# Substitutions in a minibinder against an HTH asnC-type domain-containing protein

The target was an HTH asnC-type domain-containing protein.

Target sequence: MDDSRLDRTDLAILAALQVDGRITNAELAERVNLSPSACLRRVQRLESTGVIAGYAAWVDPAKVGLGLQAFVRVQLARHDAEAIADFSRQVNTWDEIVACHALTGDMDYLLQVVVRDLEHFSRFLLDRLLQGNAVADVNSSFVLRAVKQTRRLALDHLV

Starting binder sequence: GRRVEIQVDVPAEQEDDFLRLLRQGRDYMRRMRERGWTVFEPELAFLLDPEGRPYYQANYFFER

The two are predicted to dock like this:
């Protein structure tokens, strides 16, 4: 059952777009040895099927005054379905949180928080994360230095 | 009980930033106390990161 499988041309398209999302269709078609119309149809299929999840600029937080990044581990006080749904809903409204992952292990969630400084971080904790009684435990660690950060996925496993 | 641990880490070459953060931490401790949290003595340390670079650390602990 191969009709949903990505072929080598699809992988070449994805590789090129992961490097330069603003590449023109004409240039992309030339790189992957397709006519412009064939390339366009492939890109549109990758978009409509959700293989291409979207396009966005990548902003450097330090250059826009967001100088503090922290990873915040959270344990909820309750684990029933309503408590989980309410926490997820709240997290999705808070702009300071750029990622939130439910984890196995000792803590329920790992948050990636990006803020201006410690004062901003303390307001986030007091006025948002710790507001109410949903959160039982919090453990945070500040990022000293980003050693590696990329959105590019290696696709070699698909060949 | 609810527990909060905040680990603040600042590279050693940014000592003035660390001193500023300690002052902000004292204000944060006051605000947590005003909201009914038990506030513990912060733990201060001078450490090396995995690459051997020095940094200052302050750990704040609260319970309610």

All structures and changes in binding described here were computed, and none was measured.

## G1→Y and R3→M

With G1→Y and R3→M, predicted binding stayed about the same. Binder position 1 only grazed target A136 as either glycine or tyrosine. R3, in the binder's first strand, used its backbone to hydrogen-bond with target A136, D137 and V138. Methionine kept those bonds, which probably explained the tolerance. The starting design remained the current lead.

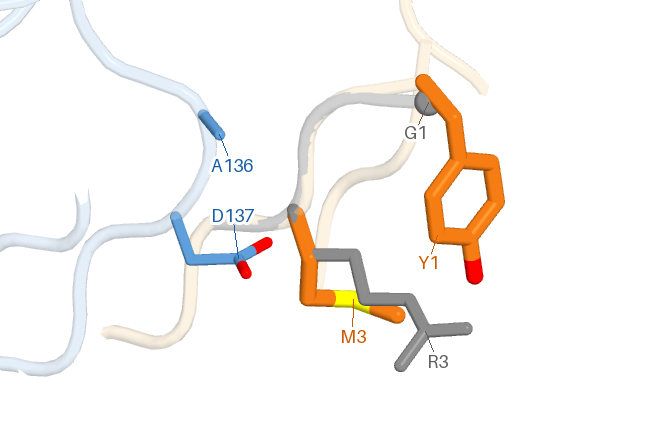
R3→M and G1→Y near target A136 and D137, with old side chains in gray, new ones in orange and target residues in blue. The close-ups each come from a single predicted structure, whose polar contacts are dashed; only those that persist from model to model count as bonds in the text.

## D17→R and L21→Y

The variant carrying D17→R and L21→Y was predicted to outperform the current lead by a wide margin. Both positions lay in the binder's helix. D17 had made no stable contact, whereas arginine hydrogen-bonded to the backbone of target G67. L21 had touched only target L118, while the larger tyrosine also reached L68, D117 and F142. Nearby, binder Q24 gained hydrogen bonds to target D117 and the backbone of L118 and E119. The helix appeared better seated, although the contributions of the two substitutions could not be separated. Both were carried forward.

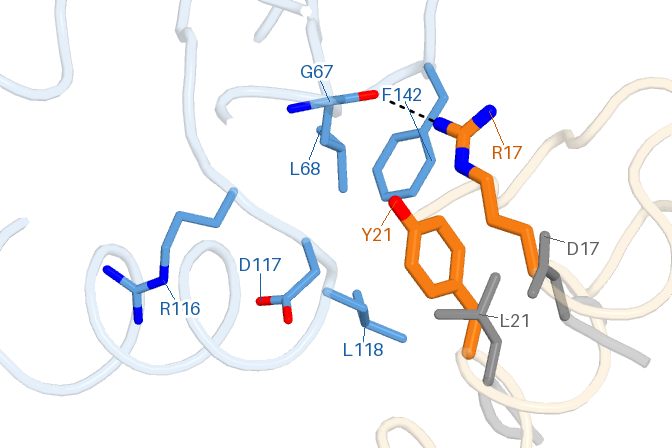
L21→Y and D17→R with target G67, L68, D117, L118 and F142.

## R2→Q, E5→L and Y21→D

When R2→Q, E5→L and Y21→D were introduced, predicted affinity fell sharply. Q2 lost arginine's contacts with target L130 and A136, and L5 kept the strand pairing but lost a hydrogen bond to target N139. D21 retained only target L118, and binder Q24 lost bonds to target D117 and L118. Replacing an aromatic ring with a carboxylate, beside hydrophobic residues and an aspartate, was a plausible cause. The variant was discarded.

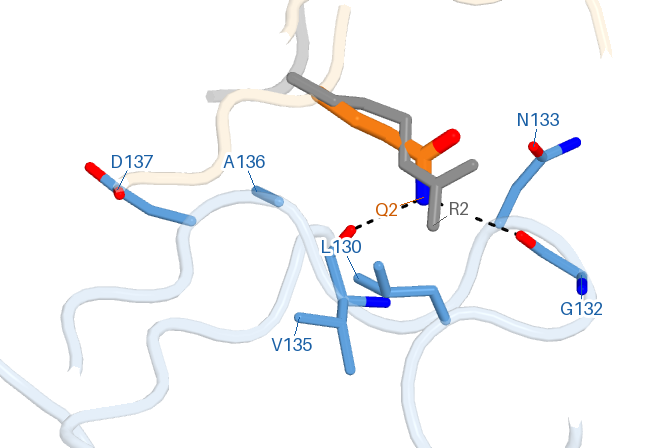
R2→Q with target L130, G132, N133, V135 and A136.

## R17→A and Y21→N

With R17→A and Y21→N, computed binding dropped steeply. Alanine could not hydrogen-bond to target G67 as arginine had. The small, polar asparagine gave up tyrosine's broad packing and merely brushed target L118, while binder Q24 lost its bond to target D117. Much of the helix's anchoring thus seemed to have been removed, and the current lead was kept.

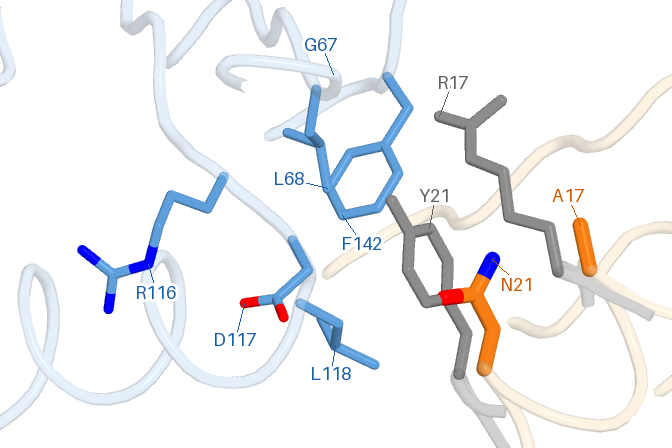
Y21→N and R17→A with target G67, L68, D117, L118 and F142.

## I6→N and D9→I

The variant with I6→N and D9→I outperformed the current lead in the prediction. In the binder's first strand, N6 exchanged isoleucine's packing against target F121, L125 and F142 for a hydrogen bond to S140. I9 reached target F142 as well as L144, which aspartate had already touched, and binder D49 also settled against L144. Added nonpolar contact at position 9 may have offset its loss at position 6. This variant became the current lead.

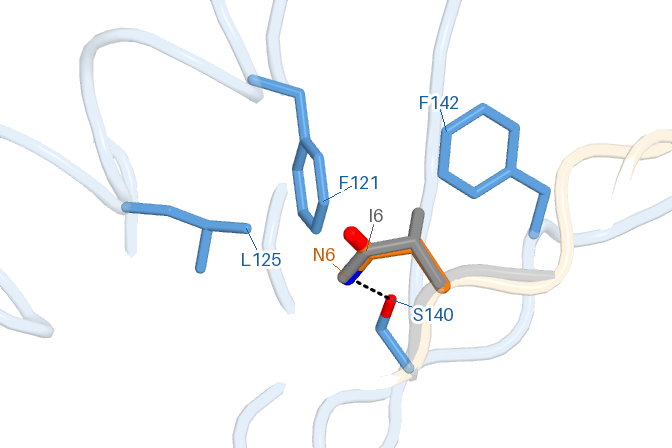
I6→N with target F121, L125, S140 and F142.

## I9→D and Y28→L

When I9→D and Y28→L were put into the binder, predicted affinity fell greatly. I9 had rested against target F142 and L144, and Y28, in the binder's helix, against target S122 and L126. The variant could not be placed reliably on the target, so there were no new contacts to explain the loss. Neither substitution was retained.

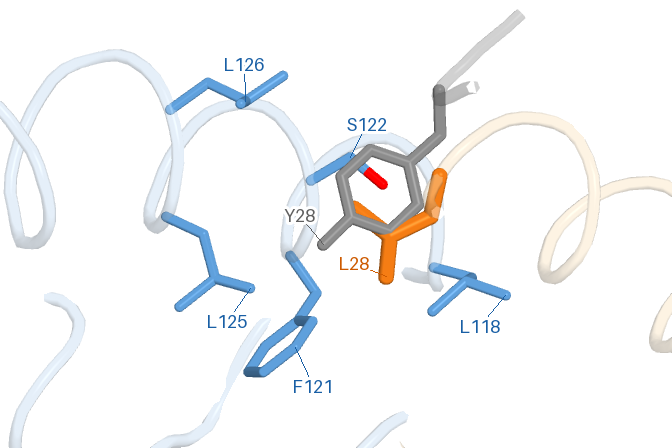
Y28→L with target L118, F121, S122, L125 and L126.

## Q24→K and D49→E

With Q24→K and D49→E, modelled binding went far down. Q24 had both packed against and hydrogen-bonded to target D117, L118 and E119, whereas lysine scarcely reached L118. Binder V8, Y21 and Y28 also lost packing. E49, in the second strand, preserved aspartate's contact with target L144 and its salt bridge to R145. This pointed to position 24, where glutamine's amide could both donate and accept hydrogen bonds but lysine's amine could only donate. The current lead was unchanged.

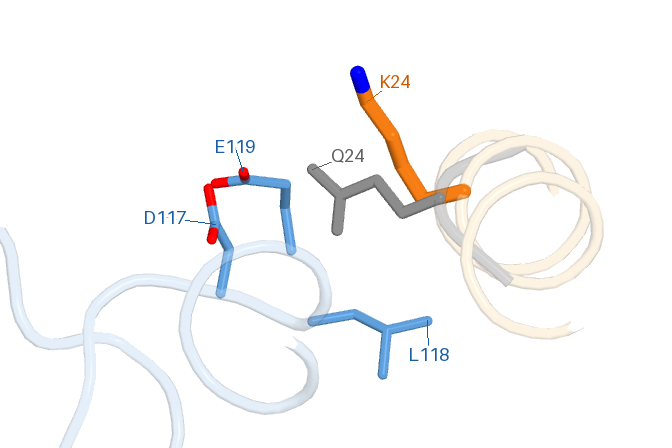
Q24→K with target D117, L118 and E119.

## N6→I, I9→A and Y28→L

The combination of N6→I, I9→A and Y28→L was predicted to surpass the current lead. I6 replaced the hydrogen bond to target S140 with packing against F121, S140 and F142. A9 kept target L144 but lost F142, and L28 touched target S122 and L126 as tyrosine had. Binder M32 gained target L130, while binder R35 lost a hydrogen bond and D49 lost packing. Covering the target's phenylalanines from position 6 may have helped, although that position alone could not explain the earlier gain with N6. All three substitutions were carried forward.

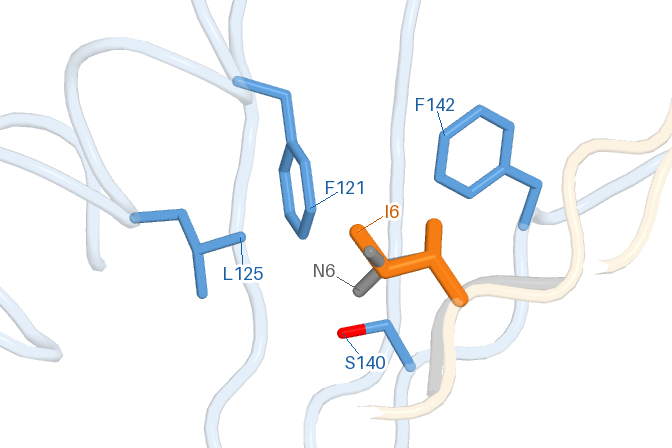
N6→I with target F121, L125, S140 and F142.

## R3→E and R17→P

When R3→E and R17→P were introduced, computed affinity fell. E3 kept the backbone bonds but placed a negative charge beside target D137, against which arginine had rested. P17 lost the hydrogen bond to target G67 and put a residue lacking a backbone NH into the helix. Either change could have been costly, and both were dropped.

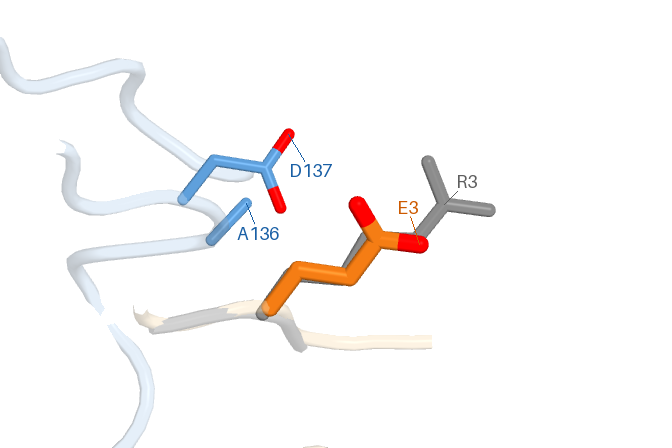
R3→E with target A136 and D137.

## R3→L and Y21→H

With R3→L and Y21→H, predicted binding went down. L3 preserved the backbone bonds but no longer leaned on target D137. H21 touched target L118 without reaching L68, D117 or F142, suggesting that a smaller, more polar ring could not fill tyrosine's site. The current lead was retained.

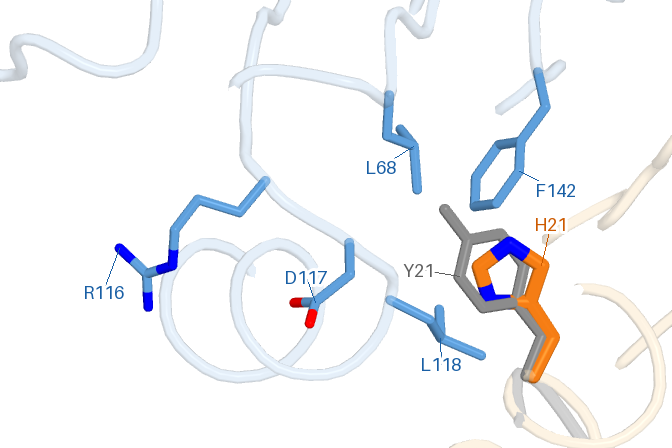
Y21→H with target L68, D117, L118 and F142.

## Q7→I and V10→I

The variant carrying Q7→I and V10→I was predicted to perform like the current lead. Binder position 7 paired with target S140 and F142 through its backbone with either side chain, and position 10 still only skimmed target L144. Packing gained at binder V4 and lost at V8 and Y21 had no evident net effect. The substitutions were not adopted.

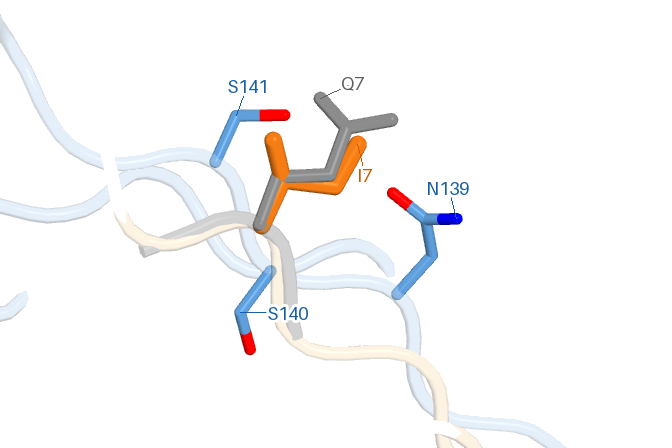
Q7→I with target N139, S140 and S141.

## R2→W, V10→R and R53→T

When R2→W, V10→R and R53→T were installed, modelled affinity declined. W2 kept contact with target A136 but lost arginine's hydrogen bonds to L130, G132, N133 and V135. R10 made only glancing contacts, and binder R17 lost its bond to target G67. T53 removed a like charge near target R145, along with most of the packing there. The lost hydrogen bonds may have outweighed any relief of repulsion, and the variant was set aside.

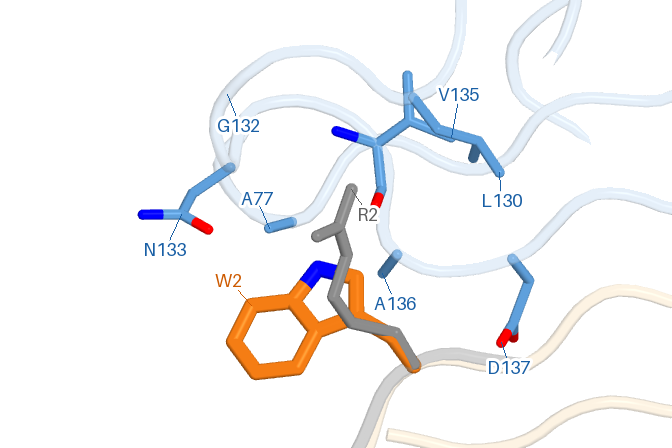
R2→W with target L130, G132, N133, V135 and A136.

## E5→P, Q24→R and R64→K

With E5→P, Q24→R and R64→K, computed binding weakened. P5, lacking a backbone NH, lost the pairing with target V138, and binder R3 lost its pairing with target A136. R24 touched target L118 but made none of glutamine's hydrogen bonds. K64 gave up only a marginal contact with target N133. Disruption at both the strand and the helix was a likely explanation, and the current lead stood.

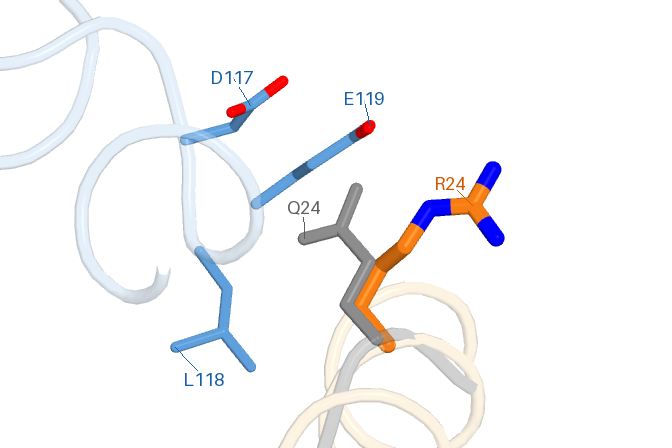
Q24→R with target D117, L118 and E119.

## G1→A and Y55→F

The variant with G1→A and Y55→F roughly matched the current lead in the prediction. Binder position 1 remained at the fringe of target A136 and D137. F55, in the third strand, lay against target L144 as tyrosine had, suggesting that the hydroxyl was dispensable. Neither substitution was carried forward.

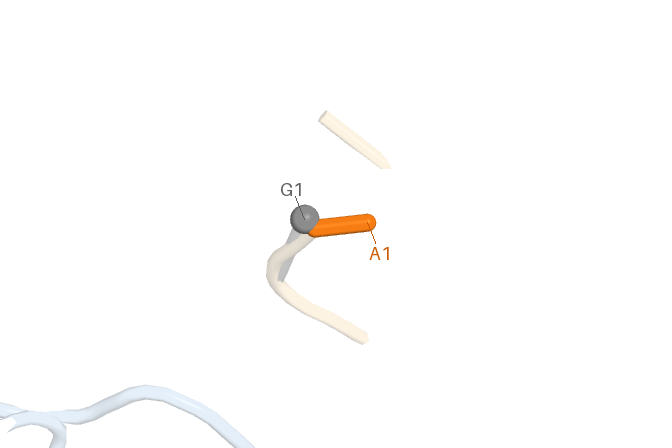
G1→A, with no target residue near enough to be drawn.

## R3→I and E5→L

When R3→I and E5→L were introduced, predicted affinity held. I3 lost packing against target D137 and L5 lost the hydrogen bond to target N139, while binder V4 and Q7 gained contacts with target L125 and S141, respectively. The backbone pairing survived and apparently mattered more than either side chain. The current lead was kept.

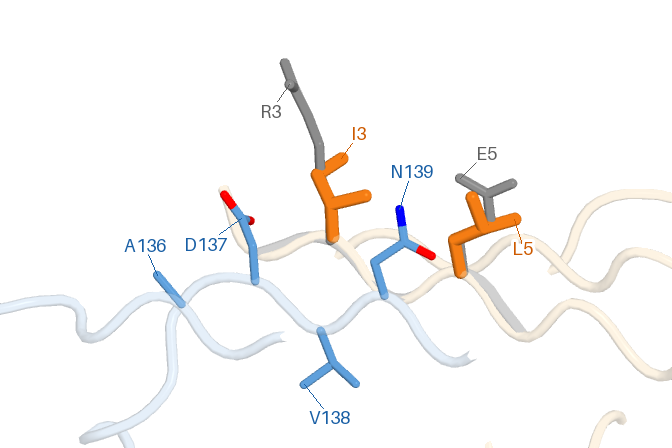
R3→I and E5→L with target A136, D137, V138 and N139.

## R3→H and L28→Y

With R3→H and L28→Y, modelled binding went down. H3 exchanged packing against target D137 for an additional hydrogen bond to it, and Y28 added target L125 to its contacts with S122 and L126. Elsewhere, binder D49 lost its salt bridge to target R145. The contacts at the substituted positions did not explain the decline, and the variant was discarded.

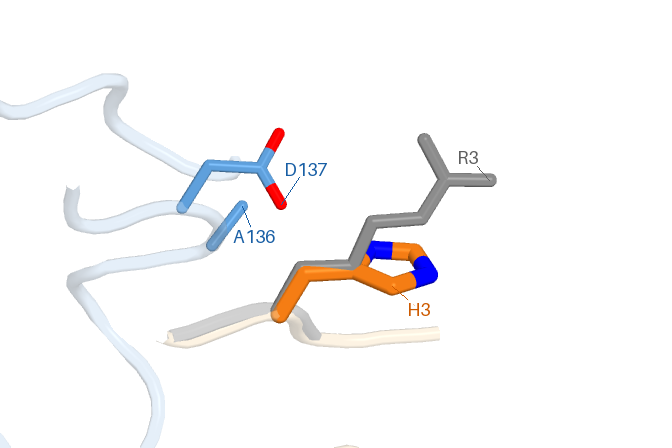
R3→H with target A136 and D137.

## E5→R and R35→A

The variant carrying E5→R and R35→A was predicted to be on a par with the current lead. R5 lost the hydrogen bond to target N139 but maintained the strand pairing. A35, in the helix, lost the salt bridge to target D127 and most contact with L126, suggesting that neither was essential. The current lead did not change.

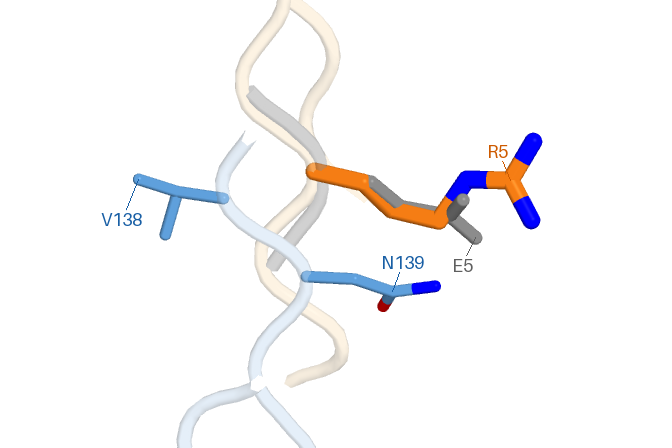
E5→R with target V138 and N139.

## R3→F, Y21→L and E51→W

When R3→F, Y21→L and E51→W were put into the binder, computed affinity fell. F3 retained the backbone bonds, but L21 reduced tyrosine's footprint to target L118 alone. In a binder loop, W51 traded the salt bridge to target R145 for slight contact with V147. Either loss could have contributed, and none of the substitutions was kept.

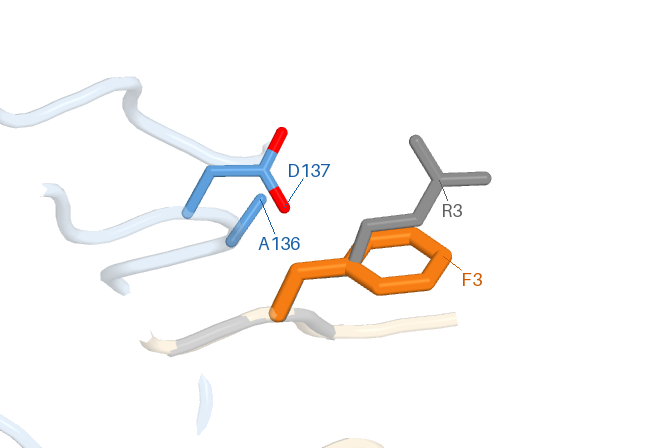
R3→F with target A136 and D137.

## R2→Q and E5→F

With R2→Q and E5→F, predicted binding stayed about level. Of arginine's hydrogen bonds, Q2 kept only that to the backbone of target V135, so the full network appeared unnecessary. F5 rested against target N139 without hydrogen-bonding to it and preserved the strand pairing. The current lead was retained.

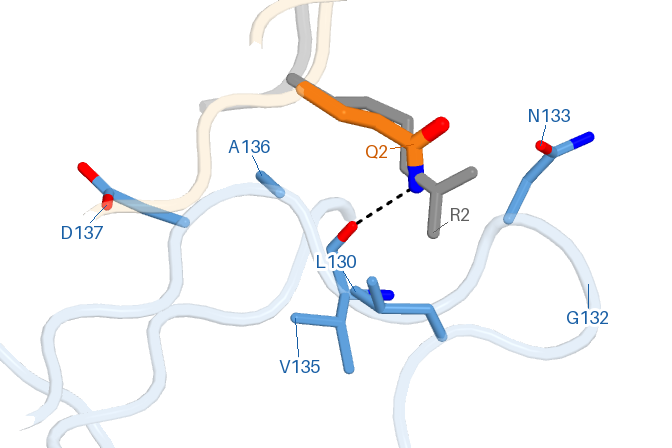
R2→Q with target L130, G132, N133, V135 and A136.

## Final design: D9→A, D17→R, L21→Y and Y28→L

The best design overall was the variant produced by N6→I, I9→A and Y28→L. It was predicted to bind far better than the starting design, and its interface was modelled with confidence.

Final binder sequence: GRRVEIQVAVPAEQEDRFLRYLRQGRDLMRRMRERGWTVFEPELAFLLDPEGRPYYQANYFFER

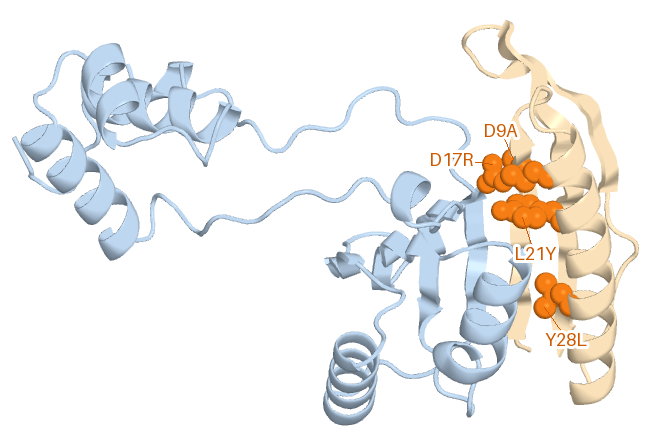
The whole final complex, with the target in pale blue, the binder in pale orange and side chains that differ from the start as orange spheres.

## What the predictions favored

The predictions favored a binder strand whose backbone at positions 3, 5 and 7 paired with target A136 to F142. Side chains at those positions were fairly interchangeable. Nonpolar binder residues V4, I6, V8 and A9 covered target F121, L130, V138, F142 and L144, although N6 was accommodated alongside I9.

In the binder's helix, the clearest preferences were for tyrosine at 21, spanning target L68, D117, L118 and F142, and glutamine at 24, hydrogen-bonding to target D117 through E119. Binder R17 reached target G67, and L28 lay against target S122 and L126. Outside the helix, acidic binder residues at 49 and 51 complemented target R145, and an aromatic ring at 55 met target L144.

Predicted binding was weaker in variants with smaller residues at binder position 21, lysine or arginine at 24, proline at 5, alanine or proline at 17, glutamate or histidine at 3, or tryptophan at 2 or 51. These appeared best avoided, although each was tested only alongside other substitutions.